# Designing a minibinder against a Bacteroidales PepSY-like protein

The target, a beta-lactamase-inhibitor-like PepSY-like domain-containing protein from Bacteroidales: MKKVVLMVLACSLAAGCATTPKSKYKSVNENEVPEKYTKDFHKRRADIEQVSWQMVDSNCYIASFKSNDNLVNMKFKNTAVETSWNVPMEYTPSNIVDYIKANYDGFKIEEVNIVEIRNKKTYRVDLAKKKETKLLEFDLMGEFIREVEL

The starting binder, 92 residues long: QPLELSPEDRKDFEELFDFFREKFGDFDGEEFFDLFRKGGFDALPEEYRSLLTSPGFFDFLFDFARENSKYFKIFFKLQYLVNNERRRRRRQ

Backbone model:
């Protein structure tokens, strides 16, 4: 069984000199991305001049870019598009922290994002305990929705 | 301290909430900031408290704030503060 090595994307990039952040997936050139995804990205974000691409698998690609100093990821799979924004961990809603303490003993919060799919926004919280990882989903009021399958 | 509205947040907060007047009307960002910072959630008129706890409020606020990092900080601070108030009220 392969270990999944999660490399958390660092949000400590210096202003005005940003390079492509180190990714957990294979970086690819845009010409290696299926045209349906690159066309959809540029239609949605015609304002973005610099984008980096990662391949999750043969049918799932991530566009990463900066928008007003925020690092944004757009994940394309078939017709599905998922956009995510990193949440500074100190701003994690307290009811989310409490839920995790009560239901996920020993797990640590590794990353918090707001994720948008078809205009619906949720918190997604990455947890880790030693070699075990979990992904939780909460609504914008901090109410638990589900554990997301990885 | 990053978990509170600070005096230096005033300008960015008021700019963000000026946008709300077009959507929600009668909303005064300066009044909101002063009342909330001074006396917290309980110091706000019921109209403002109801808005902050509505399902669509933070969805709308996020859509506006995500296009500028200074407003994004205000969005996260408000989310934290409002969710703490909801947690406190549930325990009562």
């Amino acid at each position: 069984m392969k270990k999944v090595v999660l490399m958390v994307l660092a949000c400590s990039l210096a202003a005005g000199c940003a390079t492509t952040p180190k990714s957990k997936y294979k970086s690819v050139n845009e010409n290696e991305v299926p045209e349906k995804y690159t066309k959809d990205f540029h239609k949605r974000r015609a304002d973005i001049e610099q984008v980096s691409w990662q391949m999750v698998d043969s049918n799932c690609y991530i566009a990463s870019f900066k928008s007003n100093d925020n690092l944004v990821n757009m994940k394309f799979k078939n017709t599905a598009v998922e956009t995510s924004w990193n949440v500074p961990m100190e701003y994690t809603p307290s009811n989310i922290v409490d839920y995790i303490k009560a239901n996920y003993d020993g797990f640590k919060i590794e990353e918090v994002n707001i994720v948008e799919i078809r205009n619906k926004k949720t918190y997604r919280v990455d947890l880790a305990k030693k070699k075990e990882t979990k992904l939780l989903e909460f609504d914008l009021m901090g109410e638990f929705i589900r554990e997301v399958e990885l | 301290q990053p978990l509170e509205l600070s005096p230096e947040d005033r300008k960015d907060f008021e700019e963000l909430f000026d946008f709300f007047r077009e959507k929600f009307g009668d909303f005064d960002g300066e009044e909101f900031f002063d009342l909330f910072r001074k006396g917290g959630f309980d110091a706000l008129p019921e109209e403002y408290r109801s808005l902050l706890t509505s399902p669509g409020f933070f969805d709308f606020l996020f859509d506006f704030a995500r296009e500028n990092s200074k407003y994004f900080k205000i969005f996260f601070k408000l989310q934290y503060l409002v969710n703490n108030e909801r947690r406190r009220r549930r325990r009562q």

The site spans target strands bearing Trp85, Val87, Ile114, Lys121 and Tyr123, helical residues including Tyr91, Ser94 and Asp98, and loops around Asn68 and Leu140. The binder faces it with helices 4 and 5 and its N-terminal loop. All structures and binding outcomes here are computed predictions, not experimental measurements. Each mutant is made from, and compared with, the working design, meaning the best binder so far.

1. How does the starting binder respond to p.Pro2Leu + p.Phe62Pro + p.Phe76Met? The modelled interface deteriorates sharply, with no reliable pose. Binder Phe62 had rested against target Trp85, Ile114 and Lys121, Phe76 against Val87, Pro88 and Tyr91, and Pro2's backbone had hydrogen-bonded to Tyr91. Proline at 62 removes an aromatic ring and may also disrupt helix 4.

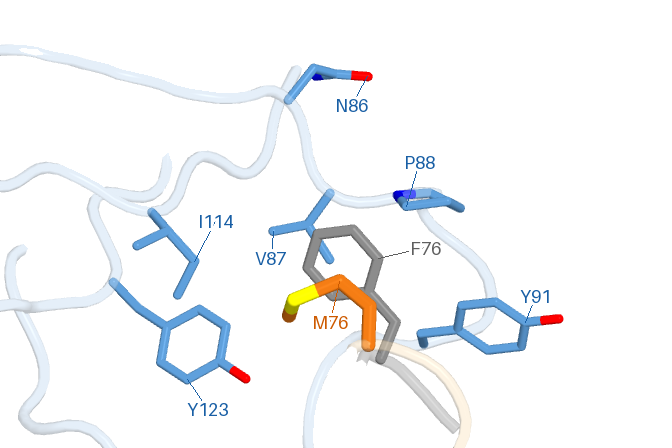
Mutation p.Phe76Met near target Val87, Pro88 and Tyr91, with the old side chain gray, the new one orange and target residues blue. Throughout, dashed lines are the polar contacts of just the one model drawn; the text goes by what most predictions agree on, which may be fewer bonds.

2. What follows from p.Asp63Tyr + p.Asn68Ser? This mutant comes out behind in the prediction. Binder Asp63 sat near the like-charged target Glu116 but formed a salt bridge with Lys121; tyrosine finds no lasting partner, so the bridge was probably worth that repulsion. The binder's loop position 68 remains peripheral, while its Leu3 slips off target Tyr91.

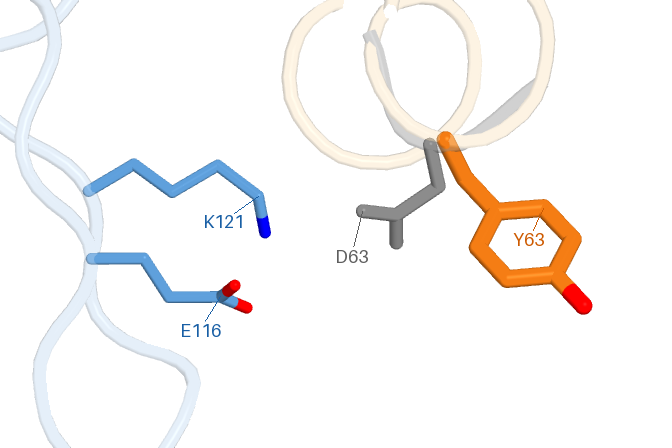
Mutation p.Asp63Tyr with target Glu116 and Lys121.

3. What about p.Phe62Asp + p.Phe76Trp? It falls far behind in the prediction, and its placement is uncertain. Aspartate would bring charge against the nonpolar faces of target Trp85 and Ile114, while tryptophan could crowd target Val87 and Tyr91. Either might be responsible.

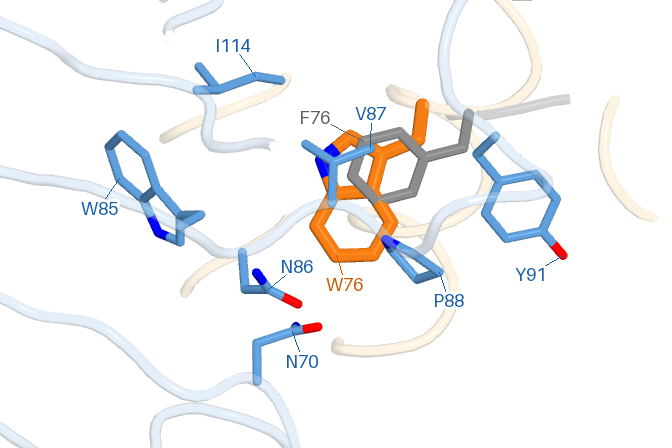
Mutation p.Phe76Trp among target Trp85, Val87, Pro88 and Tyr91.

4. Where does p.Phe72Leu + p.Phe76Leu + p.Arg87Gln lead? The modelled interface improves, and this becomes the working design. In binder helix 5, Leu72 gives up target Trp85 and only grazes Asn70, while Leu76 keeps target Val87 and Tyr91 but releases Pro88. Binder Gln87 trades a salt bridge with target Asp98 for a hydrogen bond and reaches Asn95. Binder Asn83 and Asn84 gain hydrogen bonds to the backbone of target Leu140 and Ser94, respectively, though binder Phe75 loosens from target Ile114. Smaller side chains may let the helix settle differently.

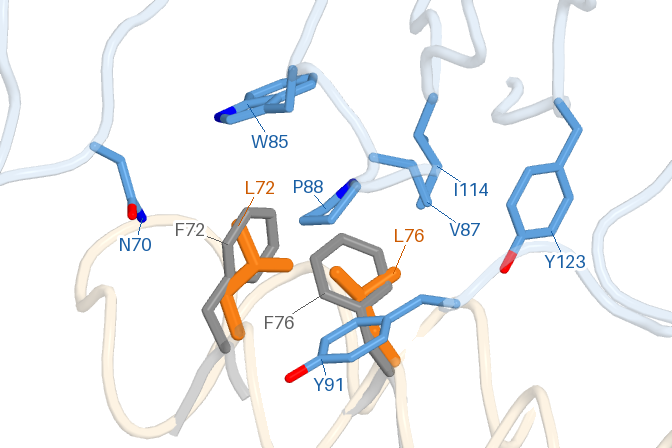
Mutations p.Phe76Leu + p.Phe72Leu near target Asn70, Trp85, Val87 and Tyr91.

5. How does p.Ala65Gly + p.Arg66His + p.Gln87Glu fare? It comes out far behind in the prediction, without a dependable pose. Binder Arg66 had lain against target Trp85 and paired with Glu116, a double role that shorter, mostly neutral histidine is unlikely to fill. Glycine may loosen helix 4, and binder Glu87 would face a like charge in target Asp98.

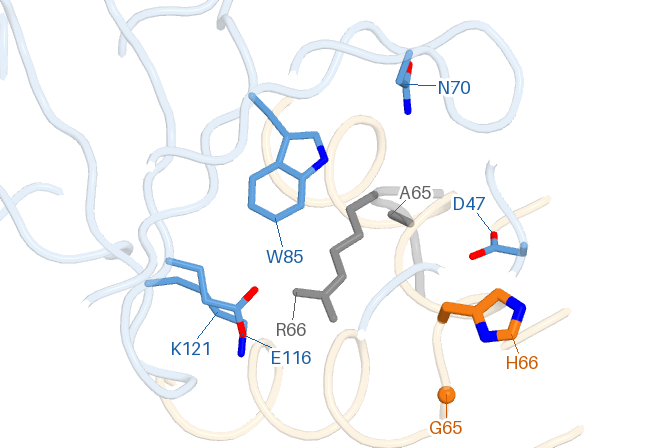
Mutations p.Arg66His + p.Ala65Gly, laid onto the earlier pose, near target Trp85, Glu116 and Lys121.

6. What happens with p.Leu3Met + p.Glu67Lys + p.Tyr80His? The modelled interface deteriorates greatly. Binder Met3 loses the hold leucine had on target Tyr91. Binder His80 still meets that ring, but swaps packing against target Thr92 for a hydrogen bond to its backbone. Binder Lys67's backbone bonds to target Asn68, while binder Asn83 loses its bond to target Leu140. Thinner nonpolar cover around target Tyr91 may contribute.

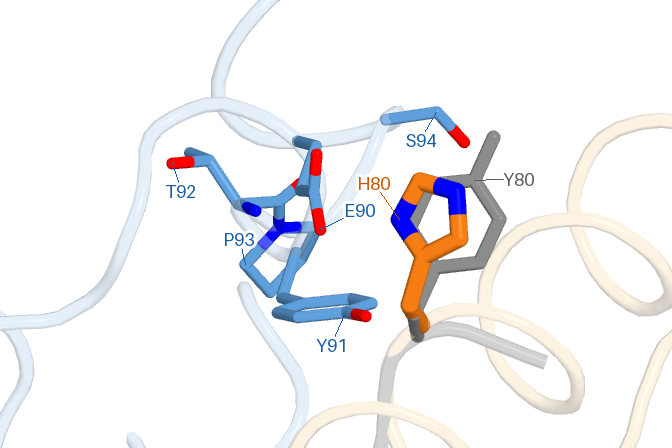
Mutation p.Tyr80His beside target Tyr91 and Thr92.

7. And p.Arg66Ile + p.Glu67Ser + p.Phe75Leu? The prediction puts it far behind. Binder Ile66 still touches target Trp85 but cannot pair with Glu116, and binder positions 67 and 75 shed their faint contacts. Binder Phe62 also leaves target Trp85, suggesting that the disturbance spreads along helix 4.

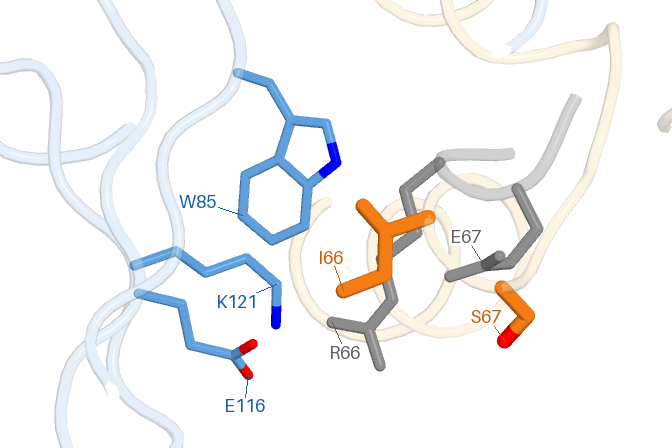
Mutations p.Arg66Ile + p.Glu67Ser near target Trp85, Glu116 and Lys121, with the old binder laid onto the new pose.

8. What does p.Asp59Arg + p.Gln79Tyr do? The modelled interface deteriorates severely, leaving no trustworthy pose. Binder Asp59 had paired with target Lys121, which arginine would tend to repel. Binder Gln79 had hydrogen-bonded to target Tyr123 and the Leu140 backbone, an arrangement a bulky ring probably cannot reproduce.

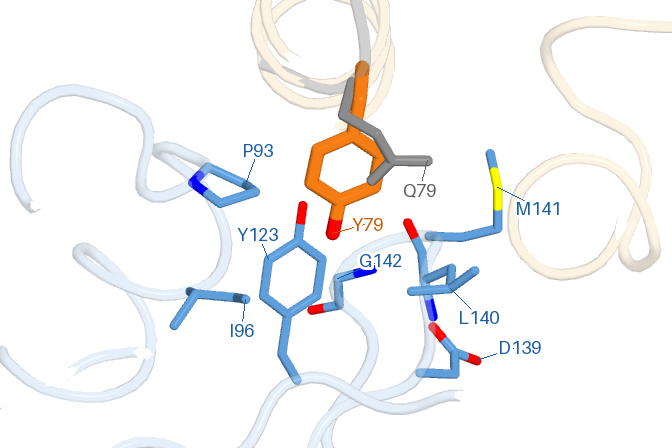
Mutation p.Gln79Tyr, laid onto the earlier pose, near target Tyr123 and Leu140.

9. What comes of p.Pro55Glu + p.Lys73Glu? The pair comes out ahead in the prediction and joins the working design. Binder Glu73 leans on target Tyr91 as lysine did and adds a hydrogen bond, plausibly because a carboxylate readily accepts one from tyrosine. Binder Gln79 also nestles against target Tyr123 and Leu140. Position 55, in helix 4, has no stable target contact before or after, so its share is unclear.

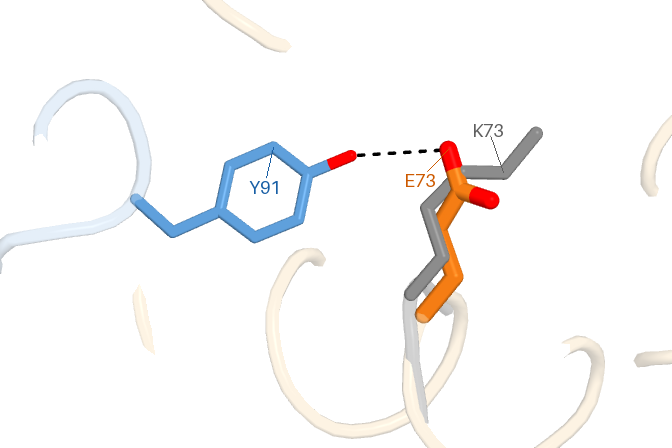
Mutation p.Lys73Glu beside target Tyr91.

10. How about p.Arg66Trp + p.Tyr71Asn + p.Asn84Asp? This mutant lands far behind in the prediction. Binder Trp66 touches target Val72 and Trp85 but forfeits the salt bridge to Glu116. Binder Asp84 still bonds to target Ser94, though no longer to its backbone, and binder position 71 stays out of contact. Added nonpolar contact apparently does not offset the lost polar links.

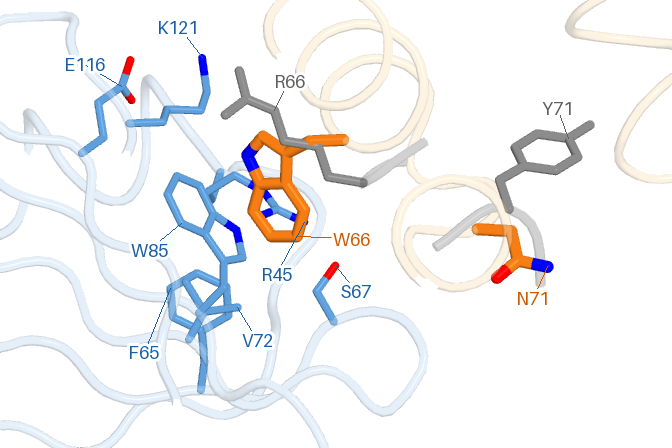
Mutations p.Arg66Trp + p.Tyr71Asn near target Val72, Trp85 and Glu116.

11. What is the effect of p.Phe62Val + p.Arg66Lys + p.Arg90Asp? The modelled interface deteriorates drastically, and the pose is unresolved. Valine offers target Trp85 and Ile114 less surface, while lysine keeps arginine's charge without its flat tip. Binder Asp90 would face target Glu143, turning a former salt bridge into likely repulsion.

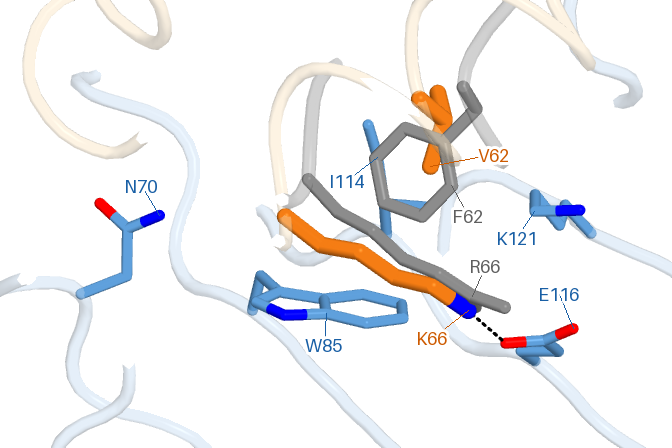
Mutations p.Arg66Lys + p.Phe62Val near target Trp85, Ile114, Glu116 and Lys121.

12. Where does p.Arg66Phe + p.Asn83Phe stand? Far behind in the prediction, with no settled pose. Binder Asn83 had fitted against target Pro93 and Met141 while bonding to the Leu140 backbone. The new phenylalanine side chains can supply neither that bond nor the salt bridge to target Glu116.

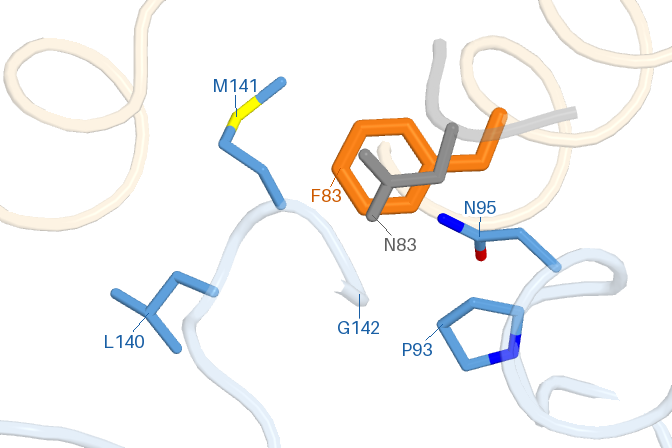
Mutation p.Asn83Phe near target Pro93, Leu140 and Met141.

13. How does the binder take p.Asp59Thr + p.Glu73Tyr + p.Tyr80Phe? Its modelled interface deteriorates markedly. All three positions stay in contact, but binder Thr59 lacks the salt bridge to target Lys121, and binder Tyr73 lacks the hydrogen bond to target Tyr91. Binder Phe80 meets target Tyr91 and Thr92 as before, while binder Gln79 loses its snug fit. The polar losses are plausible causes.

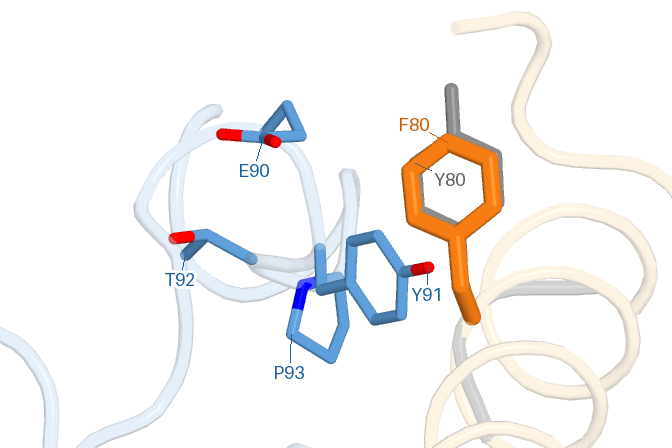
Mutation p.Tyr80Phe beside target Tyr91 and Thr92.

14. What results from p.Leu3Glu + p.Glu67Asp? The mutant comes out far behind in the prediction. Binder Asp67 retains its backbone hydrogen bond to target Asn68, but binder Glu3 abandons target Tyr91. Although binder Lys77 now touches that ring, leucine's nonpolar cover seems hard to replace.

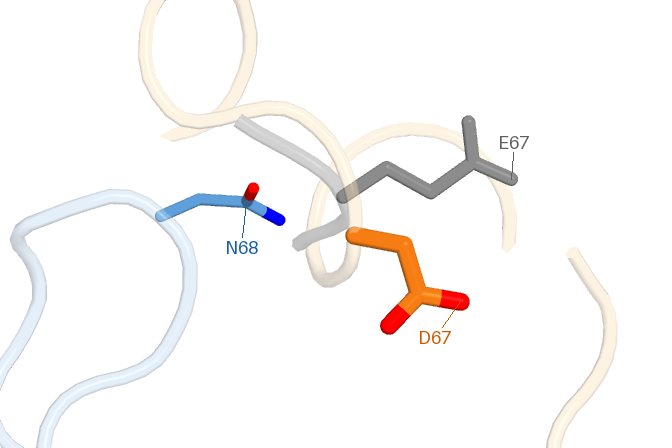
Mutation p.Glu67Asp with target Asn68.

15. And p.Leu3Glu + p.Phe62Val + p.Leu76Ile? The modelled interface deteriorates heavily. Binder Val62 touches target Lys121 and Leu140 but misses Trp85 and Ile114. Binder Ile76 adds target Pro88, yet binder positions 3 and 73 both lose target Tyr91. Weaker coverage of both target aromatic rings may explain the drop.

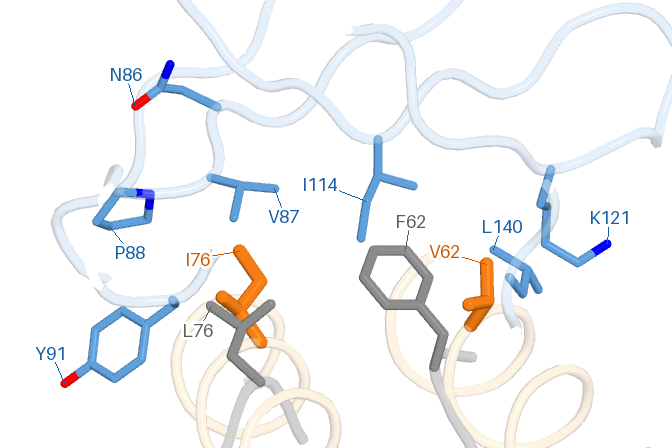
Mutations p.Leu76Ile + p.Phe62Val near target Val87, Tyr91, Ile114 and Lys121.

16. What changes with p.Asp59Gln + p.Asp63Glu + p.Asn84Ser? The modelled interface improves, and all three enter the working design. Binder Gln59 exchanges its salt bridge with target Lys121 for a bond to that residue's backbone, and reaches Leu140. Binder Glu63 keeps its own bridge to target Lys121 without sitting close to Glu116, and binder Ser84 retains a bond to target Ser94. Binder Glu55 now engages target Asp139 and Leu140. Longer side chains may suit this stretch of helix 4, though none is tested alone.

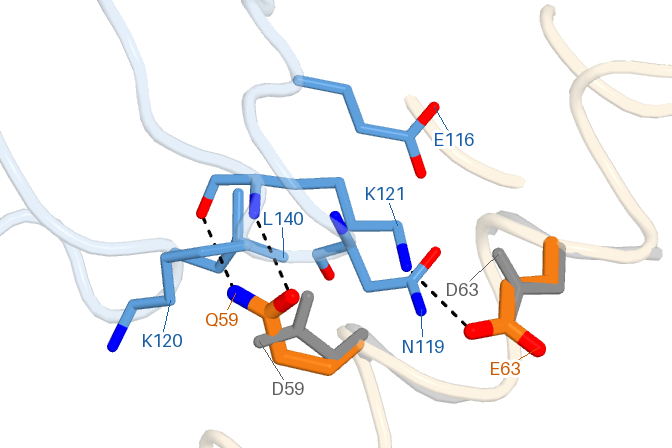
Mutations p.Asp59Gln + p.Asp63Glu near target Glu116, Lys121 and Leu140.

17. How does p.Phe58Met + p.Phe62Leu compare? It trails far behind in the prediction, with no credible pose. Binder Phe58 had covered target Leu140 and Met141, and binder Phe62 target Trp85, Ile114 and Lys121. Both replacements are hydrophobic, so ring shape probably matters at one position or both.

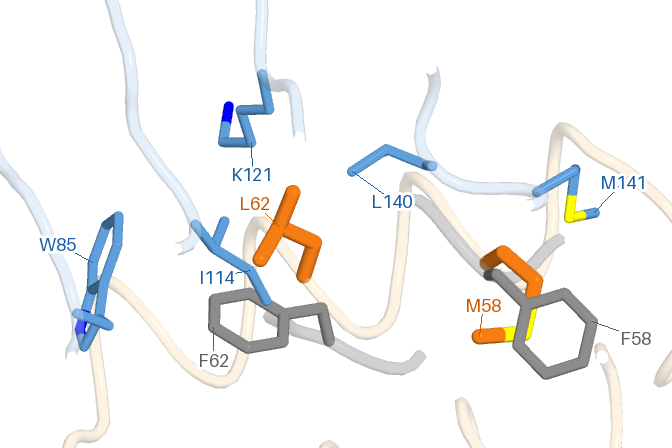
Mutations p.Phe62Leu + p.Phe58Met near target Trp85, Ile114, Leu140 and Met141.

The best design is mutant 16, which also carries the mutations of mutants 4 and 9. It comes out far ahead of the start in the prediction, with a confidently modelled interface.

Its sequence: QPLELSPEDRKDFEELFDFFREKFGDFDGEEFFDLFRKGGFDALPEEYRSLLTSEGFFQFLFEFARENSKYLEIFLKLQYLVNSERQRRRRQ

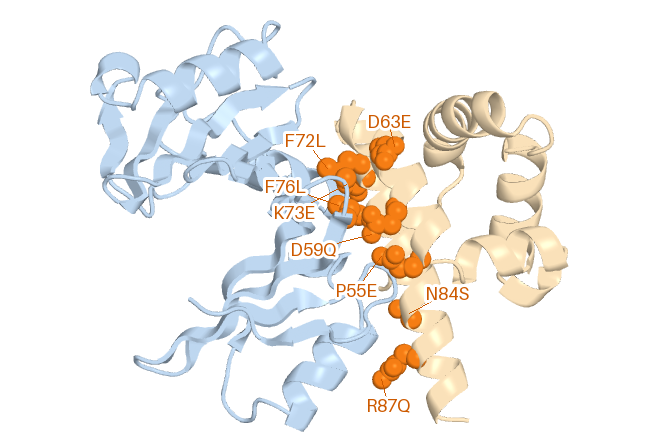
The final complex, with the target pale blue, the binder pale orange and side chains that differ from the start as orange spheres.

What does this target want? Mutations came in groups, so each preference is an inference. On binder helix 4, the predictions favor phenylalanine at 58 against target Leu140 and Met141, phenylalanine at 62 against target Trp85 and Ile114, and arginine at 66 spanning target Trp85 and Glu116. Glutamine at 59 and glutamate at 63 suit target Lys121, with glutamate at 55 beside target Leu140.

Around target Tyr91, they favor binder Leu3, Leu76, Tyr80 and a hydrogen-bonding Glu73, with leucine at nearby 72. Along helix 5, they favor polar partners: binder Gln79 and Asn83 for the target Leu140 backbone, Ser84 for target Ser94, Gln87 for target Asp98, and Arg86 and Arg90 for target Glu143.

The predictions argue against replacing binder Phe62, Arg66 or Leu3, putting bulky rings at 79 or 83, and setting like charges opposite target Lys121, Asp98 or Glu143.